User: The target is a DNA-binding protein, or one domain of it: MTDVKAIAKEVVKELKRGQSIVVTASDIALMCAYAPDSKPVRDMLADPTFPPCVSLVEGGTRRYLRKDVERWIERKFQDESRLALQTFRA

The starting minibinder is: SNKEKLKKAYLEVRDTIEYLYENGKISKESYEDIMEVAEELYEDLKEIESPLAAFAFGQIMVKLIAEAVEEKANQ

Backbone model:
Amino acid sequence: MTDVKAIAKEVVKELKRGQSIVVTASDIALMCAYAPDSKPVRDMLADPTFPPCVSLVEGGTRRYLRKDVERWIERKFQDESRLALQTFRA
Amino acid sequence: SNKEKLKKAYLEVRDTIEYLYENGKISKESYEDIMEVAEELYEDLKEIESPLAAFAFGQIMVKLIAEAVEEKANQ
């Protein structure tokens, strides 16, 4: 429980902070409540349908448009939590 | 709206926590702890205008509930 509570505080901090137009992979991880550089994050960024990177610097940190990422996350995971909660009742 | 989605997620999570405790699936200590986290997290997120607030709330709470269920199952 301690690790999840710590992640929760970082998630609130990220969402409360004024939203930048662009986000990095670390920002995206927190937007989804994942640990940074975790397998779920890597799989998500590797998904062929994930929004294209907007960084112009080769070899630099990859950046994405926040609104594109938010829209993708909402579409991809729209019922995930509700279904998980139903599973607990089984 | 974002606030309506968050409130719905919060109520569904509370209902699930209550159900699990009433059915012996989580301990009293876990029930009290995760209910407190749910209330605190909801209060923090409801003041934030983010389309992902409800999703993040659900992701965090599902993890806490799963841990509580597993903990009880190992007693």
């Amino acid at each position: 429980m301690t690790d999840v509570k710590a992640i929760a505080k970082e998630v609130v901090k990220e969402l409360k902070r004024g939203q930048s137009i662009v986000v990095t992979a670390s920002d995206i991880a927190l937007m989804c409540a994942y640990a940074p550089d975790s397998k779920p994050v890597r799989d998500m960024l590797a998904d062929p349908t994930f929004p294209p990177c907007v960084s112009l610097v080769e070899g630099g940190t990859r950046r994405y448009l926040r609104k594109d990422v938010e829209r993708w996350i909402e579409r991809k995971f729209q019922d995930e939590s509700r279904l998980a909660l139903q599973t607990f009742r089984a | 709206s974002n606030k309506e989605k968050l409130k719905k997620a919060y109520l569904e999570v509370r209902d699930t926590i209550e159900y699990l405790y009433e059915n012996g699936k989580i301990s009293k200590e876990s029930y009290e702890d995760i209910m407190e986290v749910a209330e605190e997290l909801y209060e923090d997120l409801k003041e934030i205008e983010s389309p992902l607030a409800a999703f993040a709330f659900g992701q965090i709470m599902v993890k806490l509930i799963a841990e509580a269920v597993e903990e009880k199952a190992n007693q």

All structures and binding effects here are computed, not measured.

What happens with p.Glu12Asp and p.Asp33Glu in the binder? Glu12 grazes target Arg82 and Leu85, while Asp33 forms a salt bridge with target Lys5.

Reply: The pair is predicted to be neutral, so the starting design remains the running best. Asp12 still brushes target Leu85, and Glu33 keeps the bridge while reaching target Met1. Preserving both charges probably limits the effect.

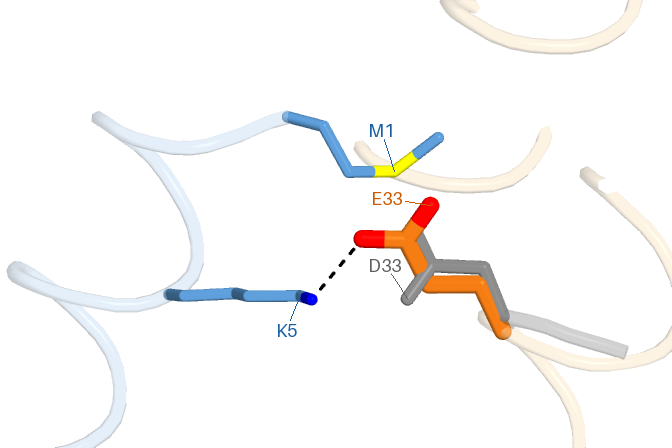
The p.Asp33Glu substitution near target Met1 and Lys5, with the old side chain gray, the new one orange and target residues blue. Dashes in these pictures mark polar contacts in a single prediction; the text counts only contacts that most of the models share.

User: What about p.Val37Asp and p.Val62Thr? Val37 rests against target Lys5, and Val62 against target Ser81, Ala84, Leu85 and Phe88.

Reply: This ranks about the same and is not kept. Asp37 forms a salt bridge with target Lys5, but binder Asp33 loses its own, suggesting an even trade. The valine-sized Thr62 retains target Ala84 and Phe88.

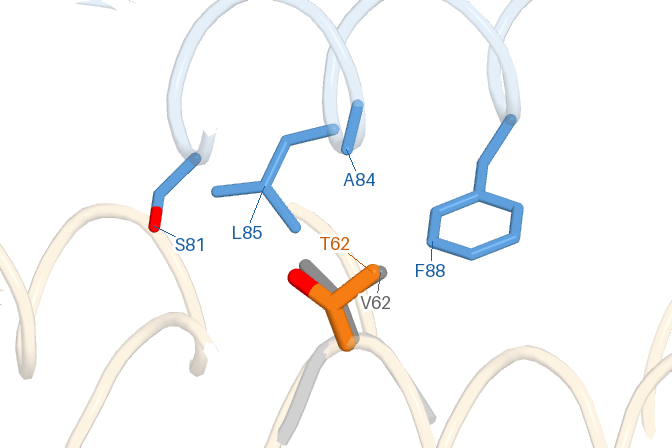
Binder p.Val62Thr beside target Ser81, Ala84, Leu85 and Phe88.

User: And p.Ala9Met with p.Val69Met? Ala9 has no steady target contact, and Val69 only skims target Phe88.

Reply: The predicted effect is positive, making this the running best. Met9 reaches target Ser81, Met69 settles against target Phe88, and binder Glu12 now leans on target Arg82. Longer nonpolar side chains plausibly fill gaps, though either substitution could be responsible.

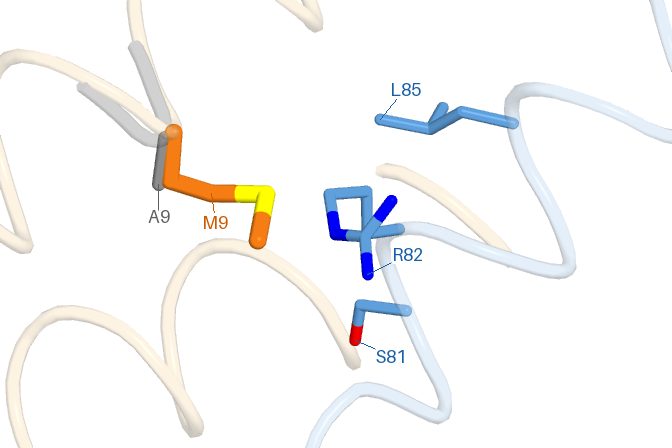
Binder p.Ala9Met with target Ser81, Arg82 and Leu85.

User: How do p.Val13Ile and p.Tyr19Asn fare? Val13 touches target Leu85; Tyr19 lies along target Arg89 and hydrogen-bonds to its backbone.

Reply: They are predicted to be tolerated, without displacing the running best. Both keep their partners, although Asn19 lacks the hydrogen bond and binder Thr16 loses target Phe88. That bond appears dispensable.

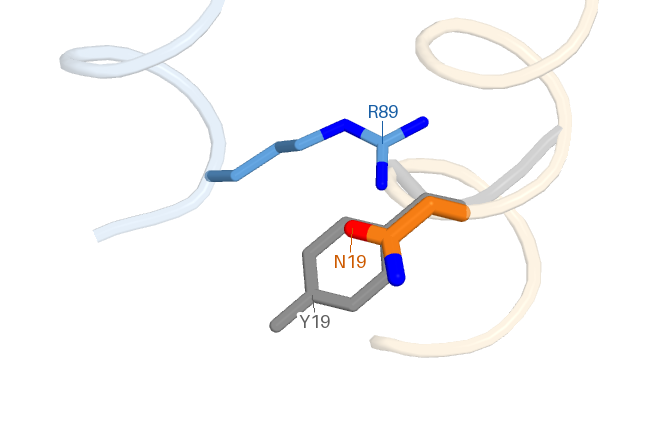
Binder p.Tyr19Asn beside target Arg89.

User: What of p.Ile48Lys and p.Ala53Tyr? Ile48, in a loop, contacts target Leu15 and Lys16, while Ala53 grazes that leucine.

Reply: The design ranks far worse and is dropped. Lys48 only brushes target Lys16, and Tyr53 makes just glancing contact with target Leu15 and Lys16. Losing nonpolar cover on the leucine may hurt, as may the added bulk.

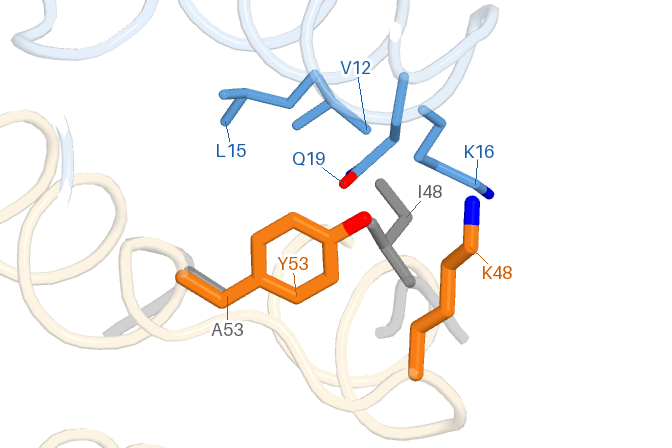
Binder p.Ile48Lys and p.Ala53Tyr near target Val12, Leu15, Lys16 and Gln19.

User: What about p.Thr16Gln and p.Leu45Tyr? Thr16 sits against target Leu85 and Phe88, and Leu45 against target Val12.

Reply: These are predicted to be strongly deleterious and are discarded. No reliable binding arrangement emerges, so the new contacts are unknown. Both side chains grow, and crowding is one possible cause.

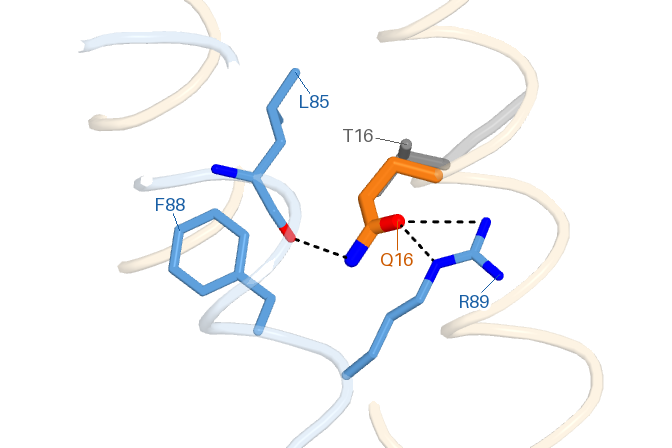
Binder p.Thr16Gln with target Leu85, Phe88 and Arg89.

User: Suppose p.Leu45Tyr comes with p.Ile48Tyr, replacing the residues that touch target Val12, Leu15 and Lys16?

Reply: That ranks worse, so the running best stands. Tyr45 hydrogen-bonds to the backbone of target Ala8, and the rings together cover target Val11, Val12, Leu15 and Lys16. However, binder Asp44, Gln59 and Ile60 lose contacts, suggesting that the bulk disturbs the surrounding fit.

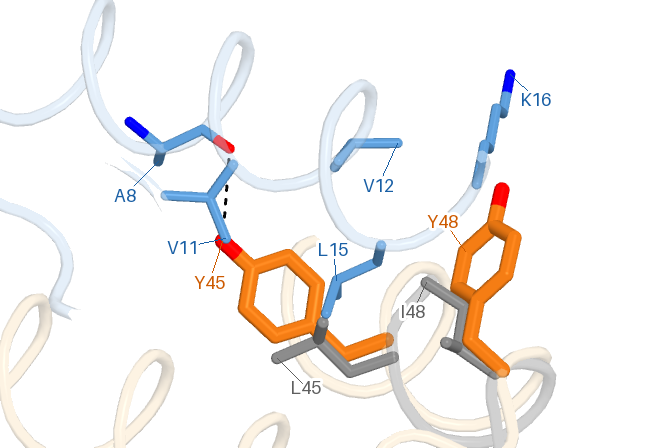
Binder p.Leu45Tyr and p.Ile48Tyr near target Ala8, Val11, Val12, Leu15 and Lys16.

User: And p.Leu52Lys with p.Glu71Ala? Leu52 nestles among target Met31, Glu70 and Ile73; Glu71 has no stable target partner.

Reply: The predicted effect is strongly negative, and neither is kept. The complex cannot be modelled with confidence. Placing a charge against the target's methionine and isoleucine is the likelier problem, though the pairing leaves that unproven.

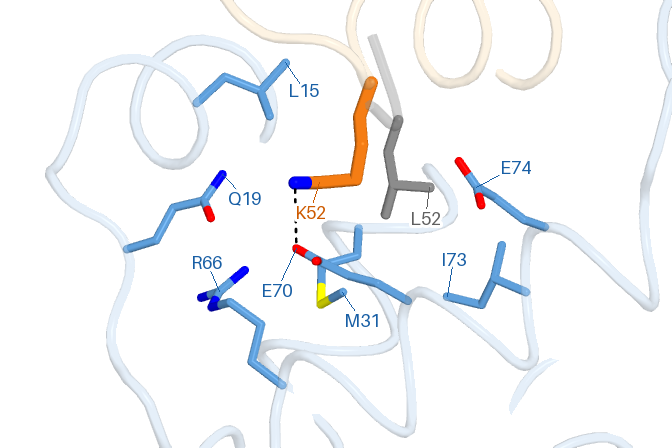
Binder p.Leu52Lys among target residues including Met31, Glu70 and Ile73.

User: What about p.Ile48Asp, at the contact with target Leu15 and Lys16, plus p.Glu71Val, off the interface?

Reply: The combination is predicted to be damaging and is set aside. Asp48 touches only target Leu15, with no salt bridge to target Lys16, although binder Asp44 gains a backbone hydrogen bond there. Val71 finds no partner. A carboxylate probably suits the leucine poorly.

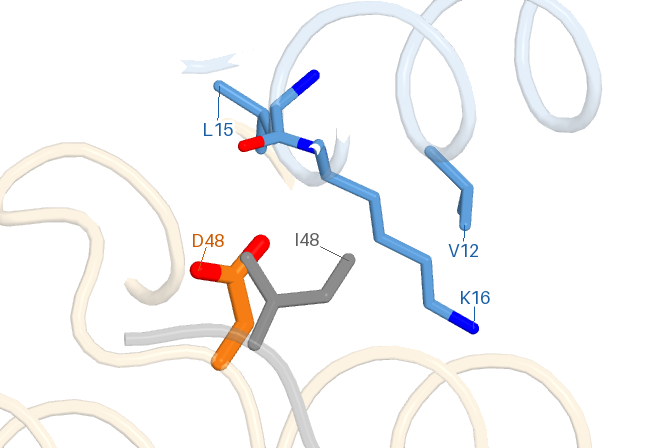
Binder p.Ile48Asp near target Val12, Leu15 and Lys16.

User: How about p.Leu64Met and p.Glu71Lys? Leu64 meets target Met1 and Val4, while Glu71 has no lasting contact.

Reply: The predicted effect is neutral, leaving the running best unchanged. Met64 keeps target Val4 but not Met1, and Lys71 stays unengaged. Tolerance of this charge reversal suggests that position 71 matters little.

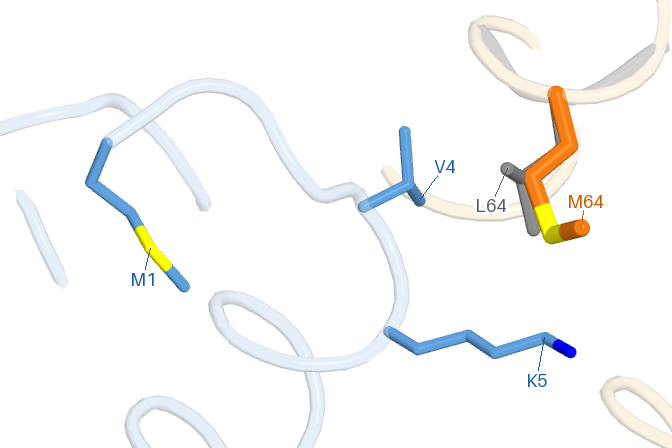
Binder p.Leu64Met beside target Met1, Val4 and Lys5.

User: What do p.Leu41Arg and p.Gln59Asn do? Leu41 skims target Ala8 and Val12; Gln59 hydrogen-bonds to the backbone of target Cys32.

Reply: They rank worse and are not retained. Arg41 rests on target Ala8, Asn59 preserves the hydrogen bond, and binder Lys8 comes close to target Arg82. That repulsion, or arginine's charge on a nonpolar patch, could explain the decline.

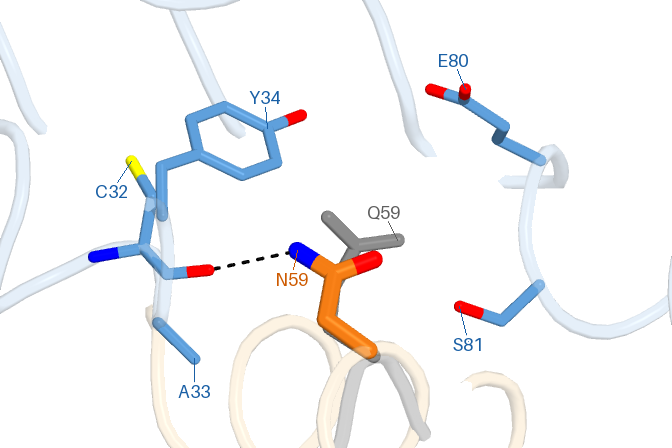
Binder p.Gln59Asn near target Cys32, Ala33, Tyr34, Glu80 and Ser81.

User: And p.Glu12Asn with p.Gln59Arg? Glu12 leans on target Arg82, and Gln59 has its bond to target Cys32.

Reply: This design is predicted to be advantageous and becomes the running best. Asn12 shifts to target Leu85. Arg59 keeps the bond, touches target Ala33, hydrogen-bonds to target Tyr34 and forms a salt bridge with target Glu80. Binder Gly58 and Arg59 gain backbone hydrogen bonds with target Ser81, while binder Lys63 loses one to target Ala33. Arginine's reach and charge likely help, but its share is not isolated.

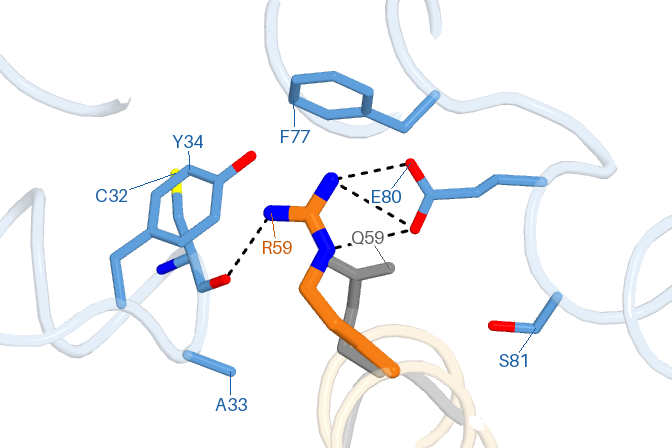
Binder p.Gln59Arg among target Cys32, Ala33, Tyr34, Phe77, Glu80 and Ser81.

User: What about p.Lys5Asn and p.Leu41Phe? Binder Lys5 forms a salt bridge with target Glu74, and Leu41 grazes target Ala8 and Val12.

Reply: Both together are predicted to be tolerated, but they are not carried forward. Asn5 loses the bridge. Phe41 presses against target Ala8 and Val12, while binder Ile60 trades target Ala8 and Val11 for Ile7. Gains and losses may cancel.

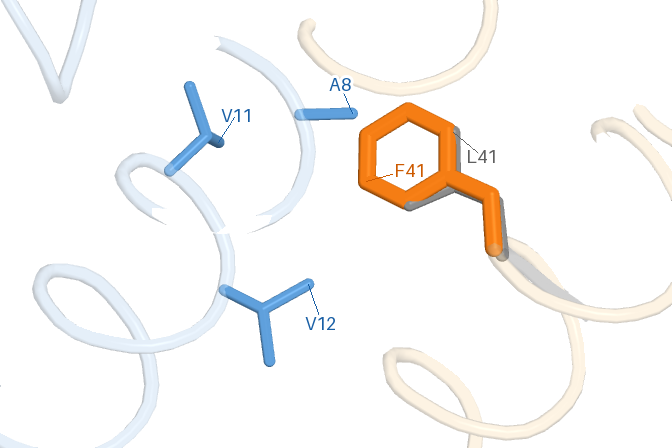
Binder p.Leu41Phe beside target Ala8, Val11 and Val12.

User: How do p.Phe55Ile and p.Glu67Gln fare? Phe55 contacts target Cys32, Ile73 and Phe77; Glu67 now just brushes target Met1 and Val4.

Reply: They are predicted to be beneficial, giving a new running best. Ile55 lies against target Ile73, Glu74, Phe77 and Gln78, and Gln67 hydrogen-bonds to the backbone of target Met1. Binder Arg59 exchanges target Ala33 for Phe77, binder Lys63 regains its bond to target Ala33, and binder Lys5 loses its bridge. The smaller isoleucine may let this region settle, though Gln67 could also contribute.

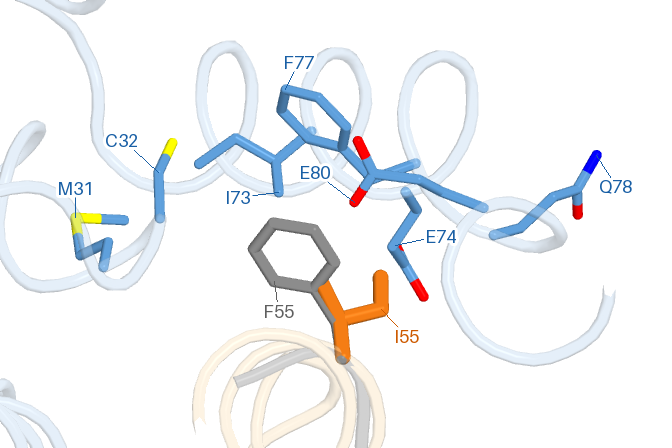
Binder p.Phe55Ile among target residues including Ile73, Glu74, Phe77 and Gln78.

User: What of p.Ile48Lys with p.Leu52Ala? Ile48 touches target Leu15 and Lys16, and Leu52 target Leu15, Met31, Glu70 and Ile73.

Reply: The predicted effect is negative, so both are dropped. Lys48 hydrogen-bonds to the backbone of target Lys16 but leaves Leu15, and Ala52 retains only target Met31. Binder Asp44 gains a salt bridge and Leu45 reaches target Leu15, apparently too little to offset the lost nonpolar contact.

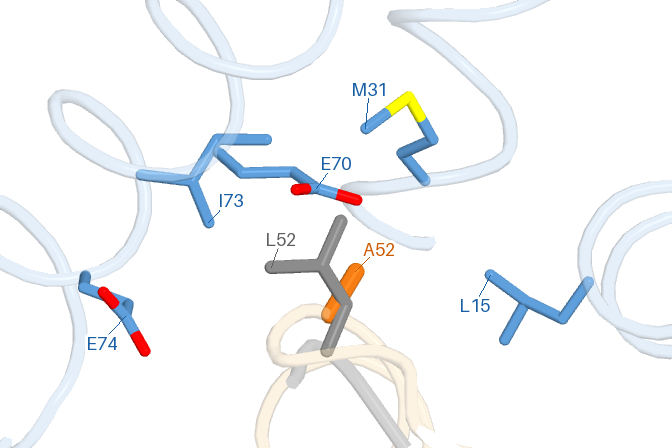
Binder p.Leu52Ala near target Leu15, Met31, Glu70, Ile73 and Glu74.

User: And p.Arg59Asn with p.Leu64Tyr? Arg59 engages target Cys32, Tyr34, Phe77, Glu80 and Ser81, while Leu64 touches target Val4.

Reply: These are predicted to be highly damaging, and the running best stays. Asn59 hydrogen-bonds to target Cys32 and Ser81 but loses Tyr34, Phe77 and the Glu80 salt bridge. Tyr64 meets target Val4 and Lys5. Losing arginine's network is the probable cause, though tyrosine may add to it.

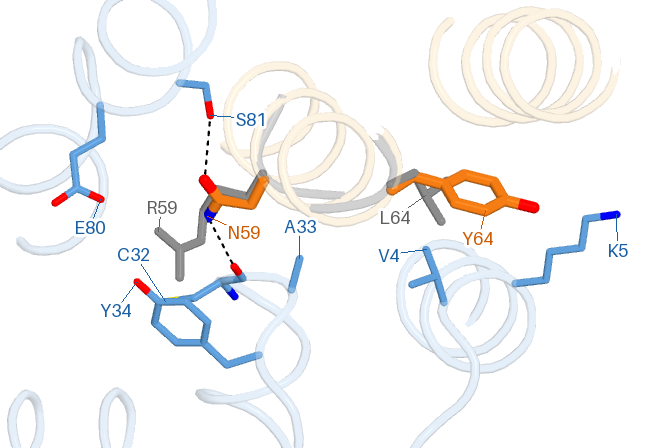
Binder p.Arg59Asn and p.Leu64Tyr near target residues including Val4, Lys5, Cys32, Tyr34 and Glu80.

User: What about p.Ile60Gln and p.Ile65Thr? Ile60 sits among target Ala8, Val11 and Ala33, and Ile65 against target Phe88.

Reply: The design ranks worse and is not kept. Gln60 holds only target Ala33, while Thr65 still touches target Phe88. Polar groups likely match these hydrophobic surfaces less well.

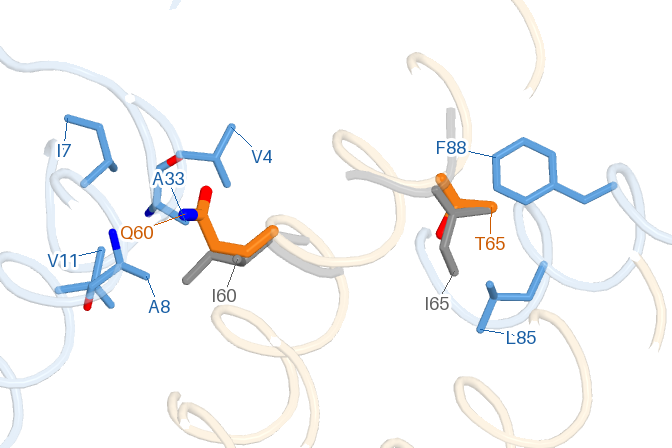
Binder p.Ile60Gln and p.Ile65Thr near target residues including Ala8, Val11, Ala33 and Phe88.

User: Which design is best overall?

Reply: The one combining p.Ala9Met, p.Glu12Asn, p.Phe55Ile, p.Gln59Arg, p.Glu67Gln and p.Val69Met ranks far better than the start, with a confidently predicted interface: SNKEKLKKMYLNVRDTIEYLYENGKISKESYEDIMEVAEELYEDLKEIESPLAAIAFGRIMVKLIAQAMEEKANQ

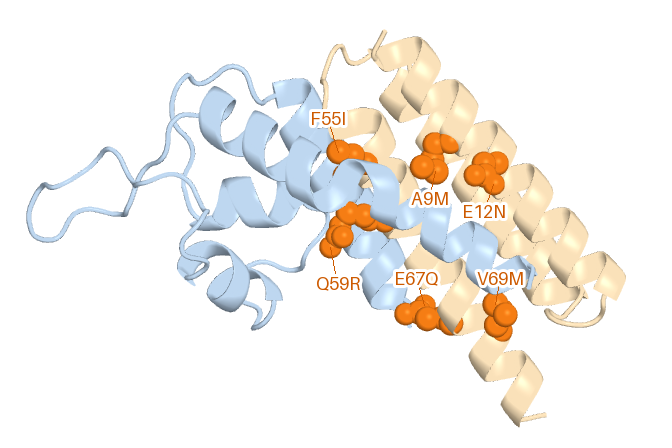
The whole complex, with the target pale blue, the binder pale orange and side chains that differ from the start as orange spheres.

User: What does this target want from a binder?

Reply: The predictions favor broad nonpolar contact around a polar anchor, though paired substitutions leave individual contributions uncertain. Medium-sized aliphatic side chains suit binder positions 45, 48, 52, 55 and 60, covering target Ala8, Val11, Val12, Leu15, Met31, Ile73 and Phe77. Binder Thr16, Val62, Ile65 and Met69 surround target Phe88, with Met9 reaching target Ser81. Arginine at 59 supplies the anchor, linking target Cys32, Tyr34 and Glu80, while Gln67 bonds to target Met1.

Binder positions 12, 13, 19, 33, 37 and 71 appear more forgiving. The predictions disfavor designs with tyrosine at 45 or 48, charge at 48 or 52, alanine at 52, asparagine at 59, or polar replacements at 60 and 65 together.